# Side-chain changes in a minibinder against a Bacillota transferase

The site on this Bacillota transferase is a mostly helical surface of aliphatic and aromatic side chains, interspersed with a few polar ones. Such a surface offers little hydrogen bonding to fix a partner in place, so it poses a problem of shape and of excluding water. All structures and binding effects described here were computed, and none was measured.

Target sequence: MRKLIGYVLYNSLCKYLPASTSLSGNFSRSARGFCGKLIIEKCGNNVNIERGAVFSNRIEIGNNSGIGLRAFIQGRTIIGDNVMMGPDCVIYTINHATDMTDIPMNLQGVKKEKIVNIGDDVWIGGRVILLPGVNIGSGAIVAAGSVVTKDVPNYSVVGGNPAKVLKYRDKKGRSDE

Starting binder, 63 residues: DSSSEEHRKMFLAMAKFFVSQIKKLKAAGIDPDDIEELKEVLKEFIERFGGDPSEVDAFLALI

A model of the two together, with the target as the first chain:
Amino acid sequence: MRKLIGYVLYNSLCKYLPASTSLSGNFSRSARGFCGKLIIEKCGNNVNIERGAVFSNRIEIGNNSGIGLRAFIQGRTIIGDNVMMGPDCVIYTINHATDMTDIPMNLQGVKKEKIVNIGDDVWIGGRVILLPGVNIGSGAIVAAGSVVTKDVPNYSVVGGNPAKVLKYRDKKGRSDE
Amino acid sequence: DSSSEEHRKMFLAMAKFFVSQIKKLKAAGIDPDDIEELKEVLKEFIERFGGDPSEVDAFLALI
């Protein structure tokens, strides 16, 4: 019953409370966090769920991490500690089946869910899209507006659509092959 | 002052809504043990956000 009441409170009230940056933001953030702890099976401390976020109850989220303003998290996503997420991010975990060409795709159903993993100390910029099954390495930065189609290495900075490695934070010339 | 008043308004709205949901579930015949679990969650909410623990009994009495 805790998960159900958390879901109802969040989607009816907490989701619509003022943004964390407003004058009443401390209460709003704390209330969304309270609902998050009821909904999310593995929920860390000091989790910041921003206004308008929509997320699956099957996520895991570590300590001091955030779910961005108006984010959409479709399904099972594992988020580590100290993750910053910008506004309007989208995480997909499900693709439609498309292999048959002799029937409409909306009659082919869905493929098996592919879990998205986000490591620790990750900065996901605003309007980032993560596709099913990607792994975001710890210490990575995903530039705003990127579409991530492949795994992102630890400590990399990626950007674009499709996202590509632009540089590494921890070594000069890590990609000097 | 005005920040504290805003927090109080939001707390009351949430607490009243929480009570209303528990009452709906109780009226729908949900297991009494599950209703008691929800009352404990409401108590936790009031203690954390209400600032006055004596309000717990007042809100629970509405159920």
């Amino acid at each position: 019953m805790r998960k159900l009441i958390g879901y109802v409170l969040y989607n009816s009230l907490c989701k619509y409370l003022p943004a964390s940056t407003s004058l009443s933001g401390n209460f709003s953030r704390s209330a969304r966090g309270f609902c998050g702890k009821l909904i999310i099976e593995k929920c860390g401390n000091n989790v910041n769920i921003e206004r308008g976020a929509v997320f699956s109850n099957r996520i895991e989220i570590g300590n001091n991490s955030g779910i961005g303003l108006r984010a959409f998290i479709q399904g099972r996503t594992i988020i580590g500690d100290n993750v910053m997420m910008g506004p309007d991010c989208v995480i997909y975990t499900i693709n439609h089946a498309t292999d048959m060409t002799d029937i409409p795709m909306n009659l082919q159903g869905v493929k098996k869910e592919k879990i998205v993993n986000i490591g620790d100390d990750v900065w996901i910029g605003g309007r980032v899209i993560l596709l099913p099954g990607v792994n975001i390495g710890s210490g990575a930065i995903v530039a705003a507006g990127s579409v991530v189609t492949k795994d992102v290495p630890n400590y990399s900075v990626v950007g674009g659509n499709p996202a590509k490695v632009l540089k590494y934070r921890d070594k000069k010339g890590r990609s000097d092959e | 002052d005005s920040s504290s008043e805003e927090h109080r308004k939001m707390f009351l709205a949430m607490a009243k809504f929480f009570v209303s949901q528990i009452k709906k579930l109780k009226a729908a015949g949900i297991d009494p043990d599950d209703i008691e679990e929800l009352k404990e969650v409401l108590k936790e909410f009031i203690e954390r956000f209400g600032g006055d623990p004596s309000e717990v009994d007042a809100f629970l009495a509405l159920i």

The binder met the site with two helices. Helix 1 ran from target S24 and F27 toward I5 and V8, while helix 2 reached from target M1 and R2 to F34 and F27. Each variant was made from, and compared with, the baseline, meaning the best design up to that point. All changes were in the binder.

## 1. Binder positions 14, 18 and 34

M14V, F18I and D34G together were predicted to impair binding. In helix 1, M14 had lain against target C14, F27 and A31, and F18 against I5 and L9; D34 in helix 2 had met target M1. The variant could not be placed reliably. Shorter, β-branched side chains may have left gaps, and glycine may have loosened helix 2.

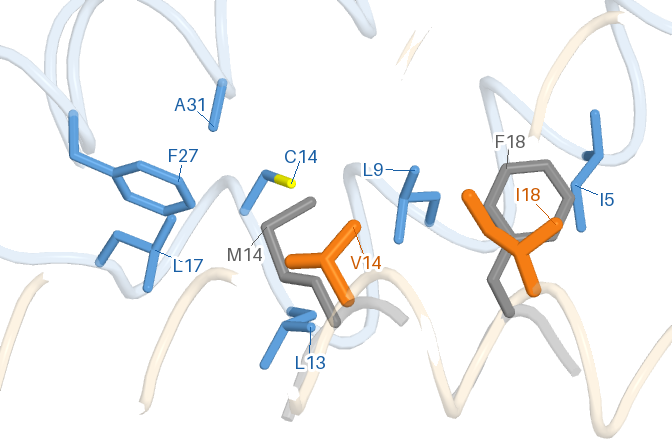
M14V and F18I near target I5, L9, C14, F27 and A31, with old side chains gray, new ones orange and target residues blue. Throughout, dashed lines are the polar contacts of just the one model drawn; the discussion ignores those that don't recur across predictions.

## 2. Binder positions 6, 38 and 49

The variant carrying E6N, L38F and F49M came out behind in the prediction, and its pose was uncertain. E6 had only grazed target S24, whereas in helix 2, L38 had covered target M1 and I5, and F49 had spanned F27, S30, A31 and F34. Crowding at 38 or loss of the ring at 49 could be responsible.

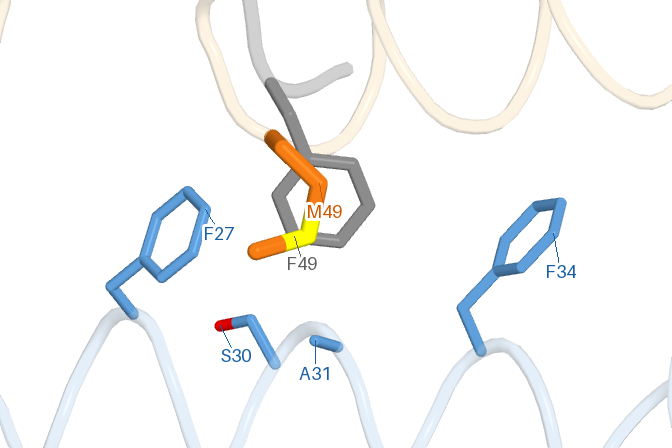
F49M beside target F27, S30, A31 and F34.

## 3. Binder positions 7, 25 and 38

For H7W, L25F and L38A, the predicted effect was positive. In helix 1, W7 kept histidine's contact with target F27 and exchanged S24 for N26. F25 rested on target M1 and L4, where leucine had only brushed M1. A38 still met target M1 and I5, which binder E37 and V41 respectively now reached, although binder F17 lost target V8 and Q21 lost I5. Larger rings may have covered more surface while alanine let helix 2 settle. All three changes entered the baseline.

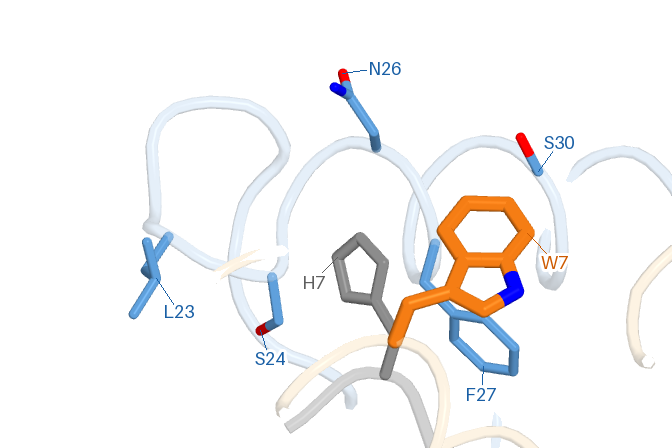
H7W with target S24, N26 and F27.

## 4. Binder positions 10, 31 and 38

M10Q, D31S and A38G were predicted to diminish binding greatly, and no dependable pose emerged. M10 in helix 1 had contacted target L17, S24 and F27, A38 had met M1 and I5, and loop residue D31 had no lasting contact. A polar amide probably suited the nonpolar surroundings of position 10 poorly.

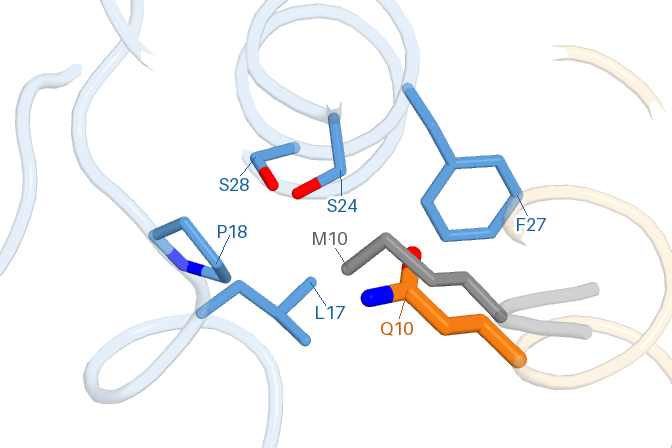
M10Q near target L17, S24 and F27, with the variant superimposed on the earlier pose.

## 5. Binder positions 6, 21, 25 and 38

Combining E6I, Q21S, F25L and A38L had a negative predicted effect. I6 added target L23 to its S24 contact, and L38 met M1 and I5 as alanine had. However, S21 only skimmed target V8, which glutamine had covered, and L25 lost L4 and scarcely reached M1. Thinner coverage of the target's N-terminal stretch may explain the result.

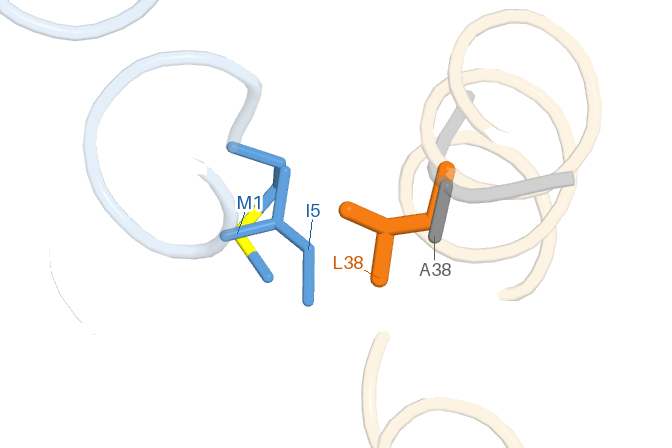
A38L facing target M1 and I5.

## 6. Binder positions 2, 41, 45 and 49

With S2A, V41Q, F45I and F49W, the design came out far behind in the prediction and lacked a credible pose. S2 had made no steady contact, but V41 had sat among target R2, I5, F34 and L38, and both phenylalanines had touched target F34. Burying an amide at 41 or forcing in a larger ring at 49 may have disrupted helix 2's fit.

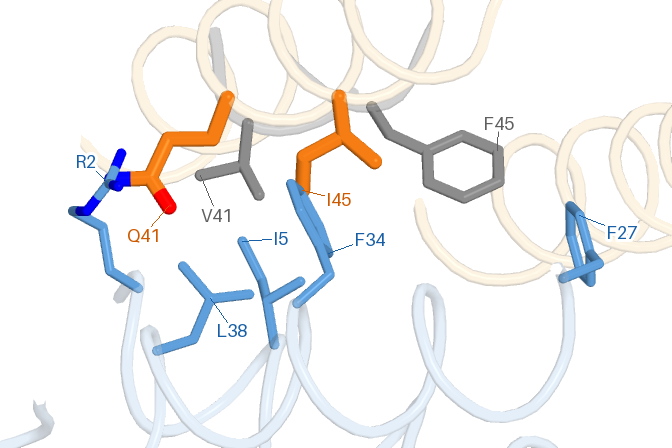
V41Q and F45I near target R2, I5, F34 and L38, with the variant overlaid on the earlier pose.

## 7. Binder positions 6, 11, 18 and 44

E6K, F11R, F18L and E44S were predicted to impair binding. K6 left target S24, R11 hardly reached the F27 that phenylalanine had contacted, and L18 kept L9 but lost I5. Binder F17 gained target V8, while M14 lost C14. In helix 2, S44 still touched target F34 but gave up glutamate's salt bridge to R2, a plausible part of the cost.

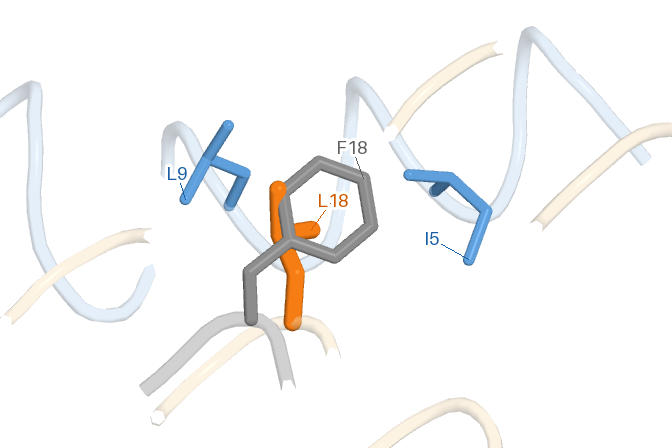
F18L next to target I5 and L9.

## 8. Binder positions 10, 14, 17 and 37

The predicted effect of M10R, M14L, F17L and E37P was strongly negative, with no trustworthy pose. The three helix 1 residues had covered a strip including target L9, L13, C14 and F27, and E37 had met target M1 and R2. A charge beside that strip and a proline within helix 2 were both likely liabilities.

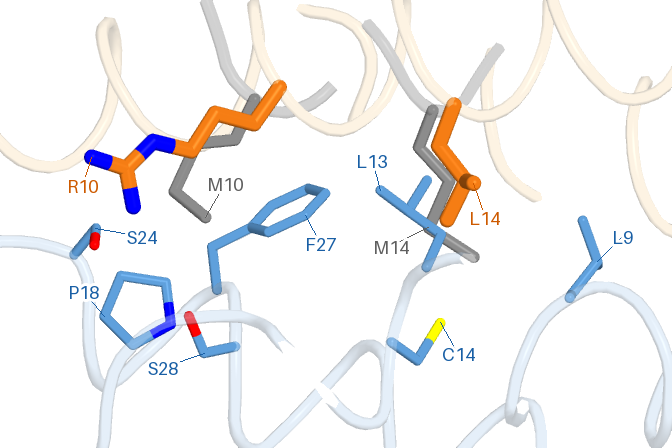
M14L and M10R near target L13, C14, S24 and F27, with the variant placed on the earlier pose.

## 9. Binder positions 10, 35 and 38

M10Q, I35V and A38G put the design far behind in the prediction. The pose shifted: Q10 left target L17, S24 and F27 and merely grazed L13, and binder M14 lost target C14 and F27, though W7, F11 and F18 found new partners. G38 only skimmed target M1 and I5, and position 35 remained off the interface. As in variant 4, M10Q and A38G occurred together, so their costs could not be separated here.

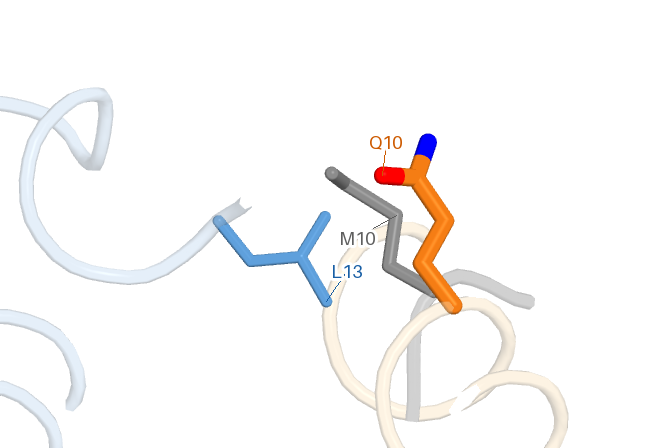
M10Q and target L13, with the old binder superimposed on the new pose.

## 10. Binder positions 2, 7, 10 and 14

S2Y, W7T, M10F and M14F were predicted to impair binding severely, and the binder's placement was unresolved. S2 had lain off the interface, while W7, M10 and M14 had all contacted target F27. Threonine offered less surface than tryptophan, and rigid rings may not have fitted where flexible methionines had.

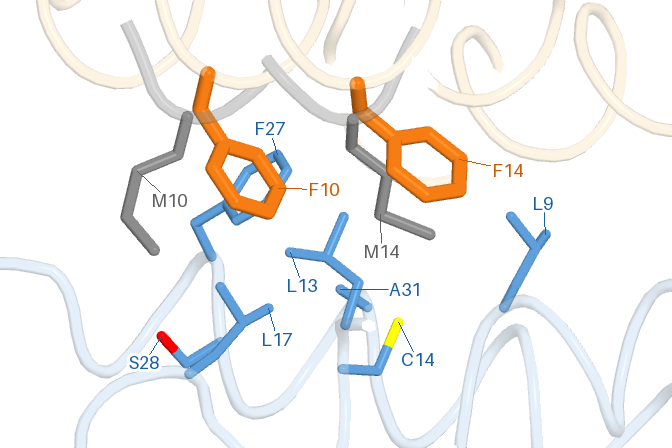
M14F and M10F near target L13, C14, L17 and F27, with the variant overlaid on the earlier pose.

## 11. Binder positions 10, 38 and 49

A large negative effect was predicted for M10E, A38E and F49Y, again without a reliable pose. Carboxylates replaced nonpolar groups that had faced target L17 and F27 from position 10, and M1 and I5 from position 38. Stripping water from these charges would probably be costly, as might burying the new hydroxyl near target A31 and F34.

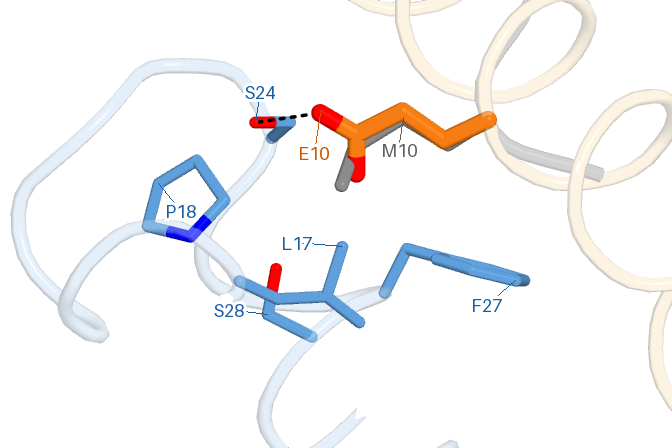
M10E beside target L17, S24 and F27.

## 12. Binder positions 9, 18 and 21

K9A, F18M and Q21I left predicted binding essentially unchanged. Position 9 had no steady contact before or after. M18 retained target L9 but lost I5, and I21 met V8 as glutamine had. Small gains and losses may have cancelled, and the baseline was kept.

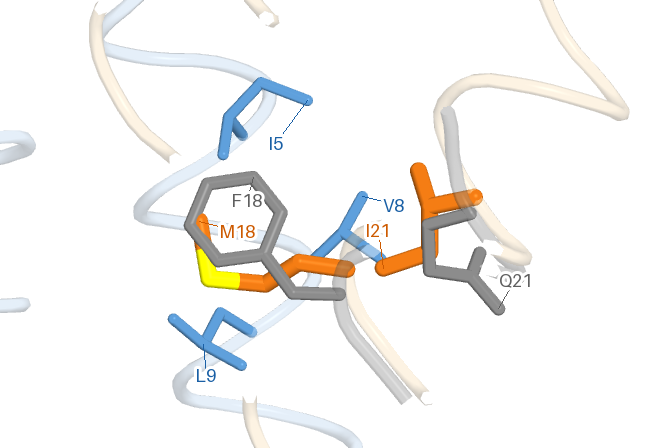
F18M and Q21I with target I5, V8 and L9.

## 13. Binder positions 6, 30 and 45

The variant with E6N, I30Y and F45L came out level in the prediction. Loop residue Y30 covered target M1 and L4, where isoleucine had just brushed M1, and L45 kept F34. N6 traded target S24 for a faint contact with L23, binder M14 lost target C14, and A38 lost M1. These losses may have offset the added coverage, and nothing was carried forward.

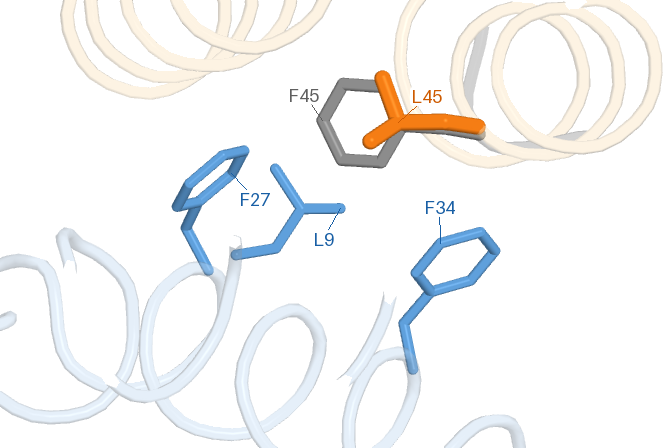
F45L near target L9, F27 and F34.

## 14. Binder positions 11, 18, 31 and 48

F11M, F18M, D31S and R48L were predicted to boost binding. In helix 2, L48 settled against target F34, which arginine had only grazed, and leucine may suit that exposed ring better. Otherwise the contacts explained little: M11 nearly lost target F27, M18 kept L9 without I5, and S31, like aspartate, made no steady contact. All four changes joined the baseline.

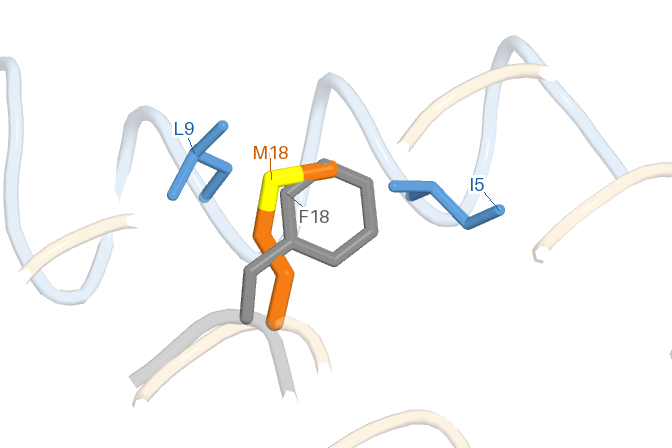
F18M alongside target I5 and L9.

## 15. Binder position 21

Q21I alone was predicted to improve binding and was carried forward. Glutamine had contacted target V8, whereas isoleucine reached both V8 and L9. Binder F25 also gained target I5, and E44 lost F34. A branched hydrocarbon probably matched this aliphatic patch better than an amide did. Variant 12 had shown no net gain with the same change, so its value may depend on the accompanying residues.

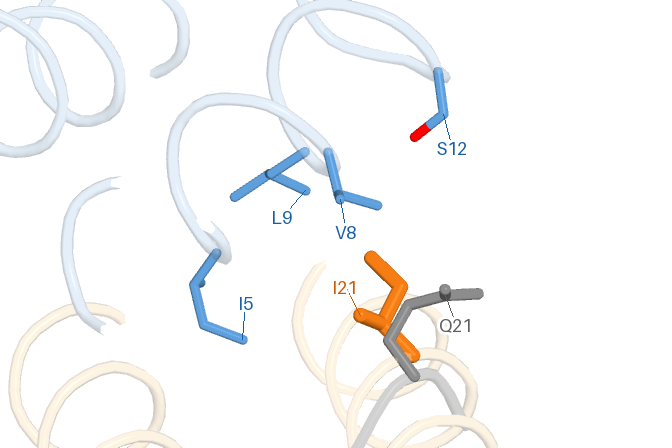
Q21I among target I5, V8, L9 and S12.

## 16. Binder positions 17, 38 and 45

For F17Y, A38G and F45Y, the predicted effect was neutral, so the baseline stood. Y17 kept target L9 and L13 and now hydrogen-bonded to S12, Y45 retained F34, and G38 largely withdrew from M1 and I5. The hydrogen bond may have balanced that loss. Tolerance of glycine here pointed to M10Q as the likelier problem in variants 4 and 9.

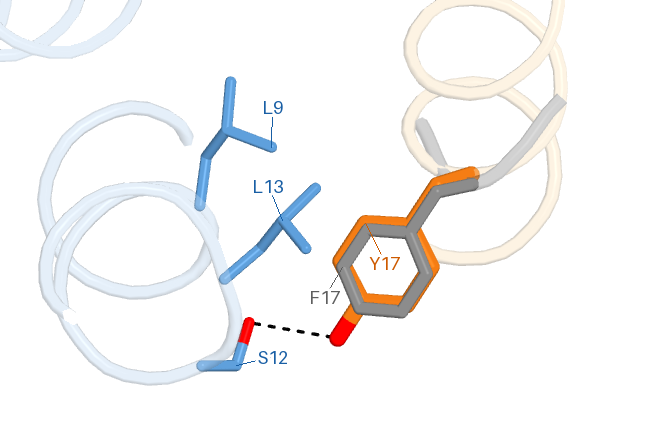
F17Y with target L9, S12 and L13.

## 17. Binder positions 25, 30, 45 and 49

F25I, I30F, F45M and F49N came out behind in the prediction. I25 lost target L4, but F30 picked it up, and M45 kept F34. N49 lost target A31 and F34 and only skimmed F27 and S30. Binder W7, M11 and E44 gained target S30, F27 and F34 respectively, which apparently did not make up for the missing rings at 25 and 49.

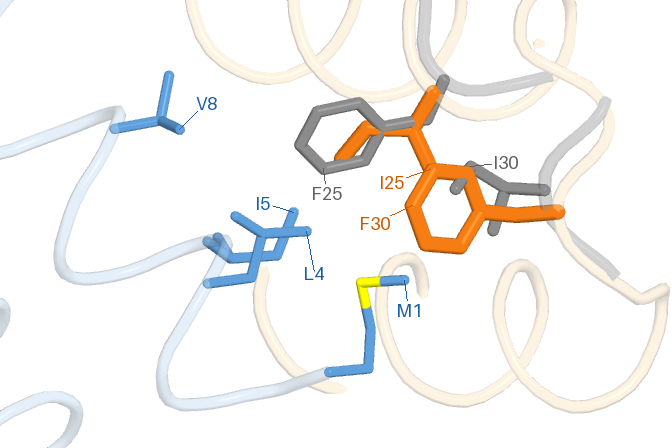
F25I and I30F near target M1, L4, I5 and V8.

## 18. Binder positions 16, 25 and 49

K16S, F25L and F49L were predicted to diminish binding sharply. Position 16 stayed off the interface. L25 retained only target M1, losing L4 and I5, and L49 retained only F27. Binder M14 lost target C14 and I21 lost L9, though E44 regained F34. Leucine, although nonpolar, seemed to lack the breadth of phenylalanine.

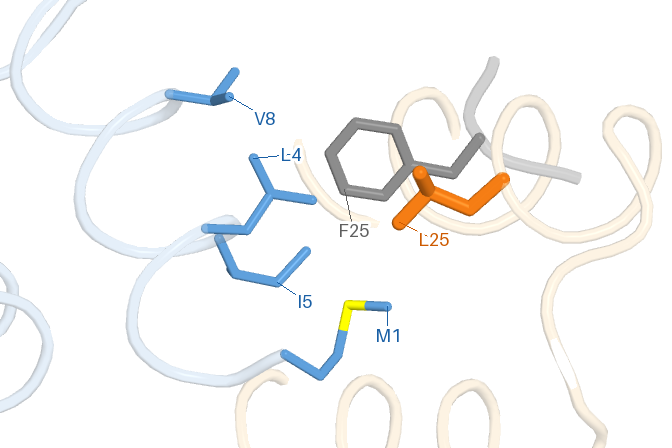
F25L beside target M1, L4, I5 and V8.

## 19. Binder positions 6, 10 and 45

With E6L, M10P and F45Y, the predicted effect was strongly negative. Position 6 had no steady contact either way, Y45 kept target F34, and binder W7 gained target S30. P10 kept target F27 but lost S24. Since F45Y had been tolerated in variant 16, distortion of helix 1 by proline was the likeliest cause.

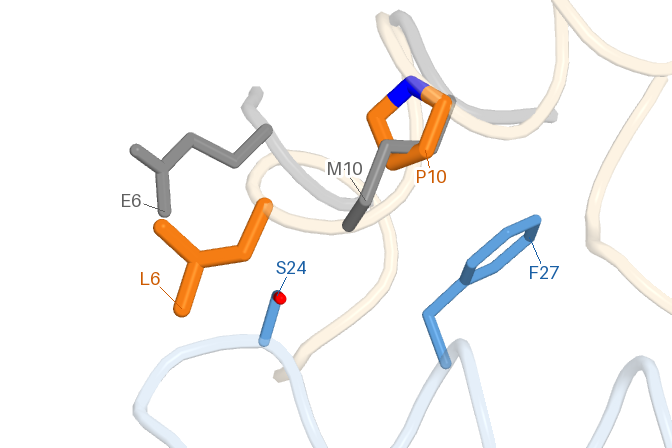
M10P and E6L near target S24 and F27.

## The resulting design and what the target favors

Variant 15 was the best design overall. It carried H7W, F11M, F18M, Q21I, L25F, D31S, L38A and R48L, had a confidently modelled interface, and came out far ahead of the start in the prediction.

Final binder: DSSSEEWRKMMLAMAKFMVSIIKKFKAAGISPDDIEEAKEVLKEFIELFGGDPSEVDAFLALI

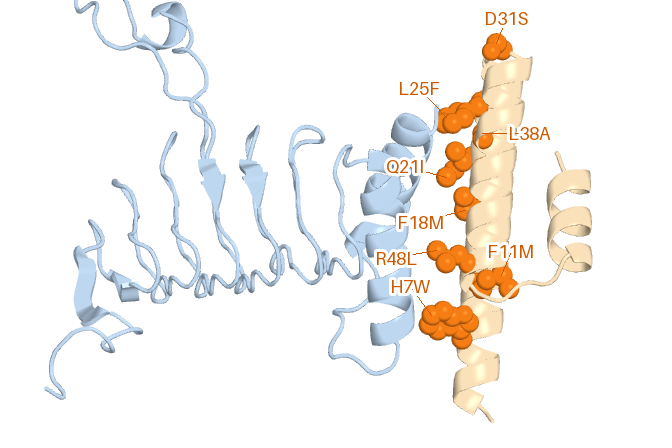
The final complex, with the target pale blue, the binder pale orange and side chains that differ from the start shown as orange spheres.

The predictions favor broad nonpolar coverage. Around target F27, they favor tryptophan at binder position 7, methionines at 10 and 14, and phenylalanine at 49. Every variant that replaced M10, M14 or F49 fell behind, although each also carried other changes. Along the target's N-terminal helix, they favor an aromatic ring at 17, isoleucine at 21 and phenylalanine at 25, with methionine accepted at 18.

On helix 2, the favored arrangement has a small residue at 38, valine at 41, glutamate at 44 to pair with target R2, and nonpolar side chains at 45 and 48 against target F34. Position 45 tolerated leucine and tyrosine. The predictions argue against polar or charged groups at 10 and 41, bulk or charge at 38, smaller replacements for the rings at 25 and 49, and proline within either helix.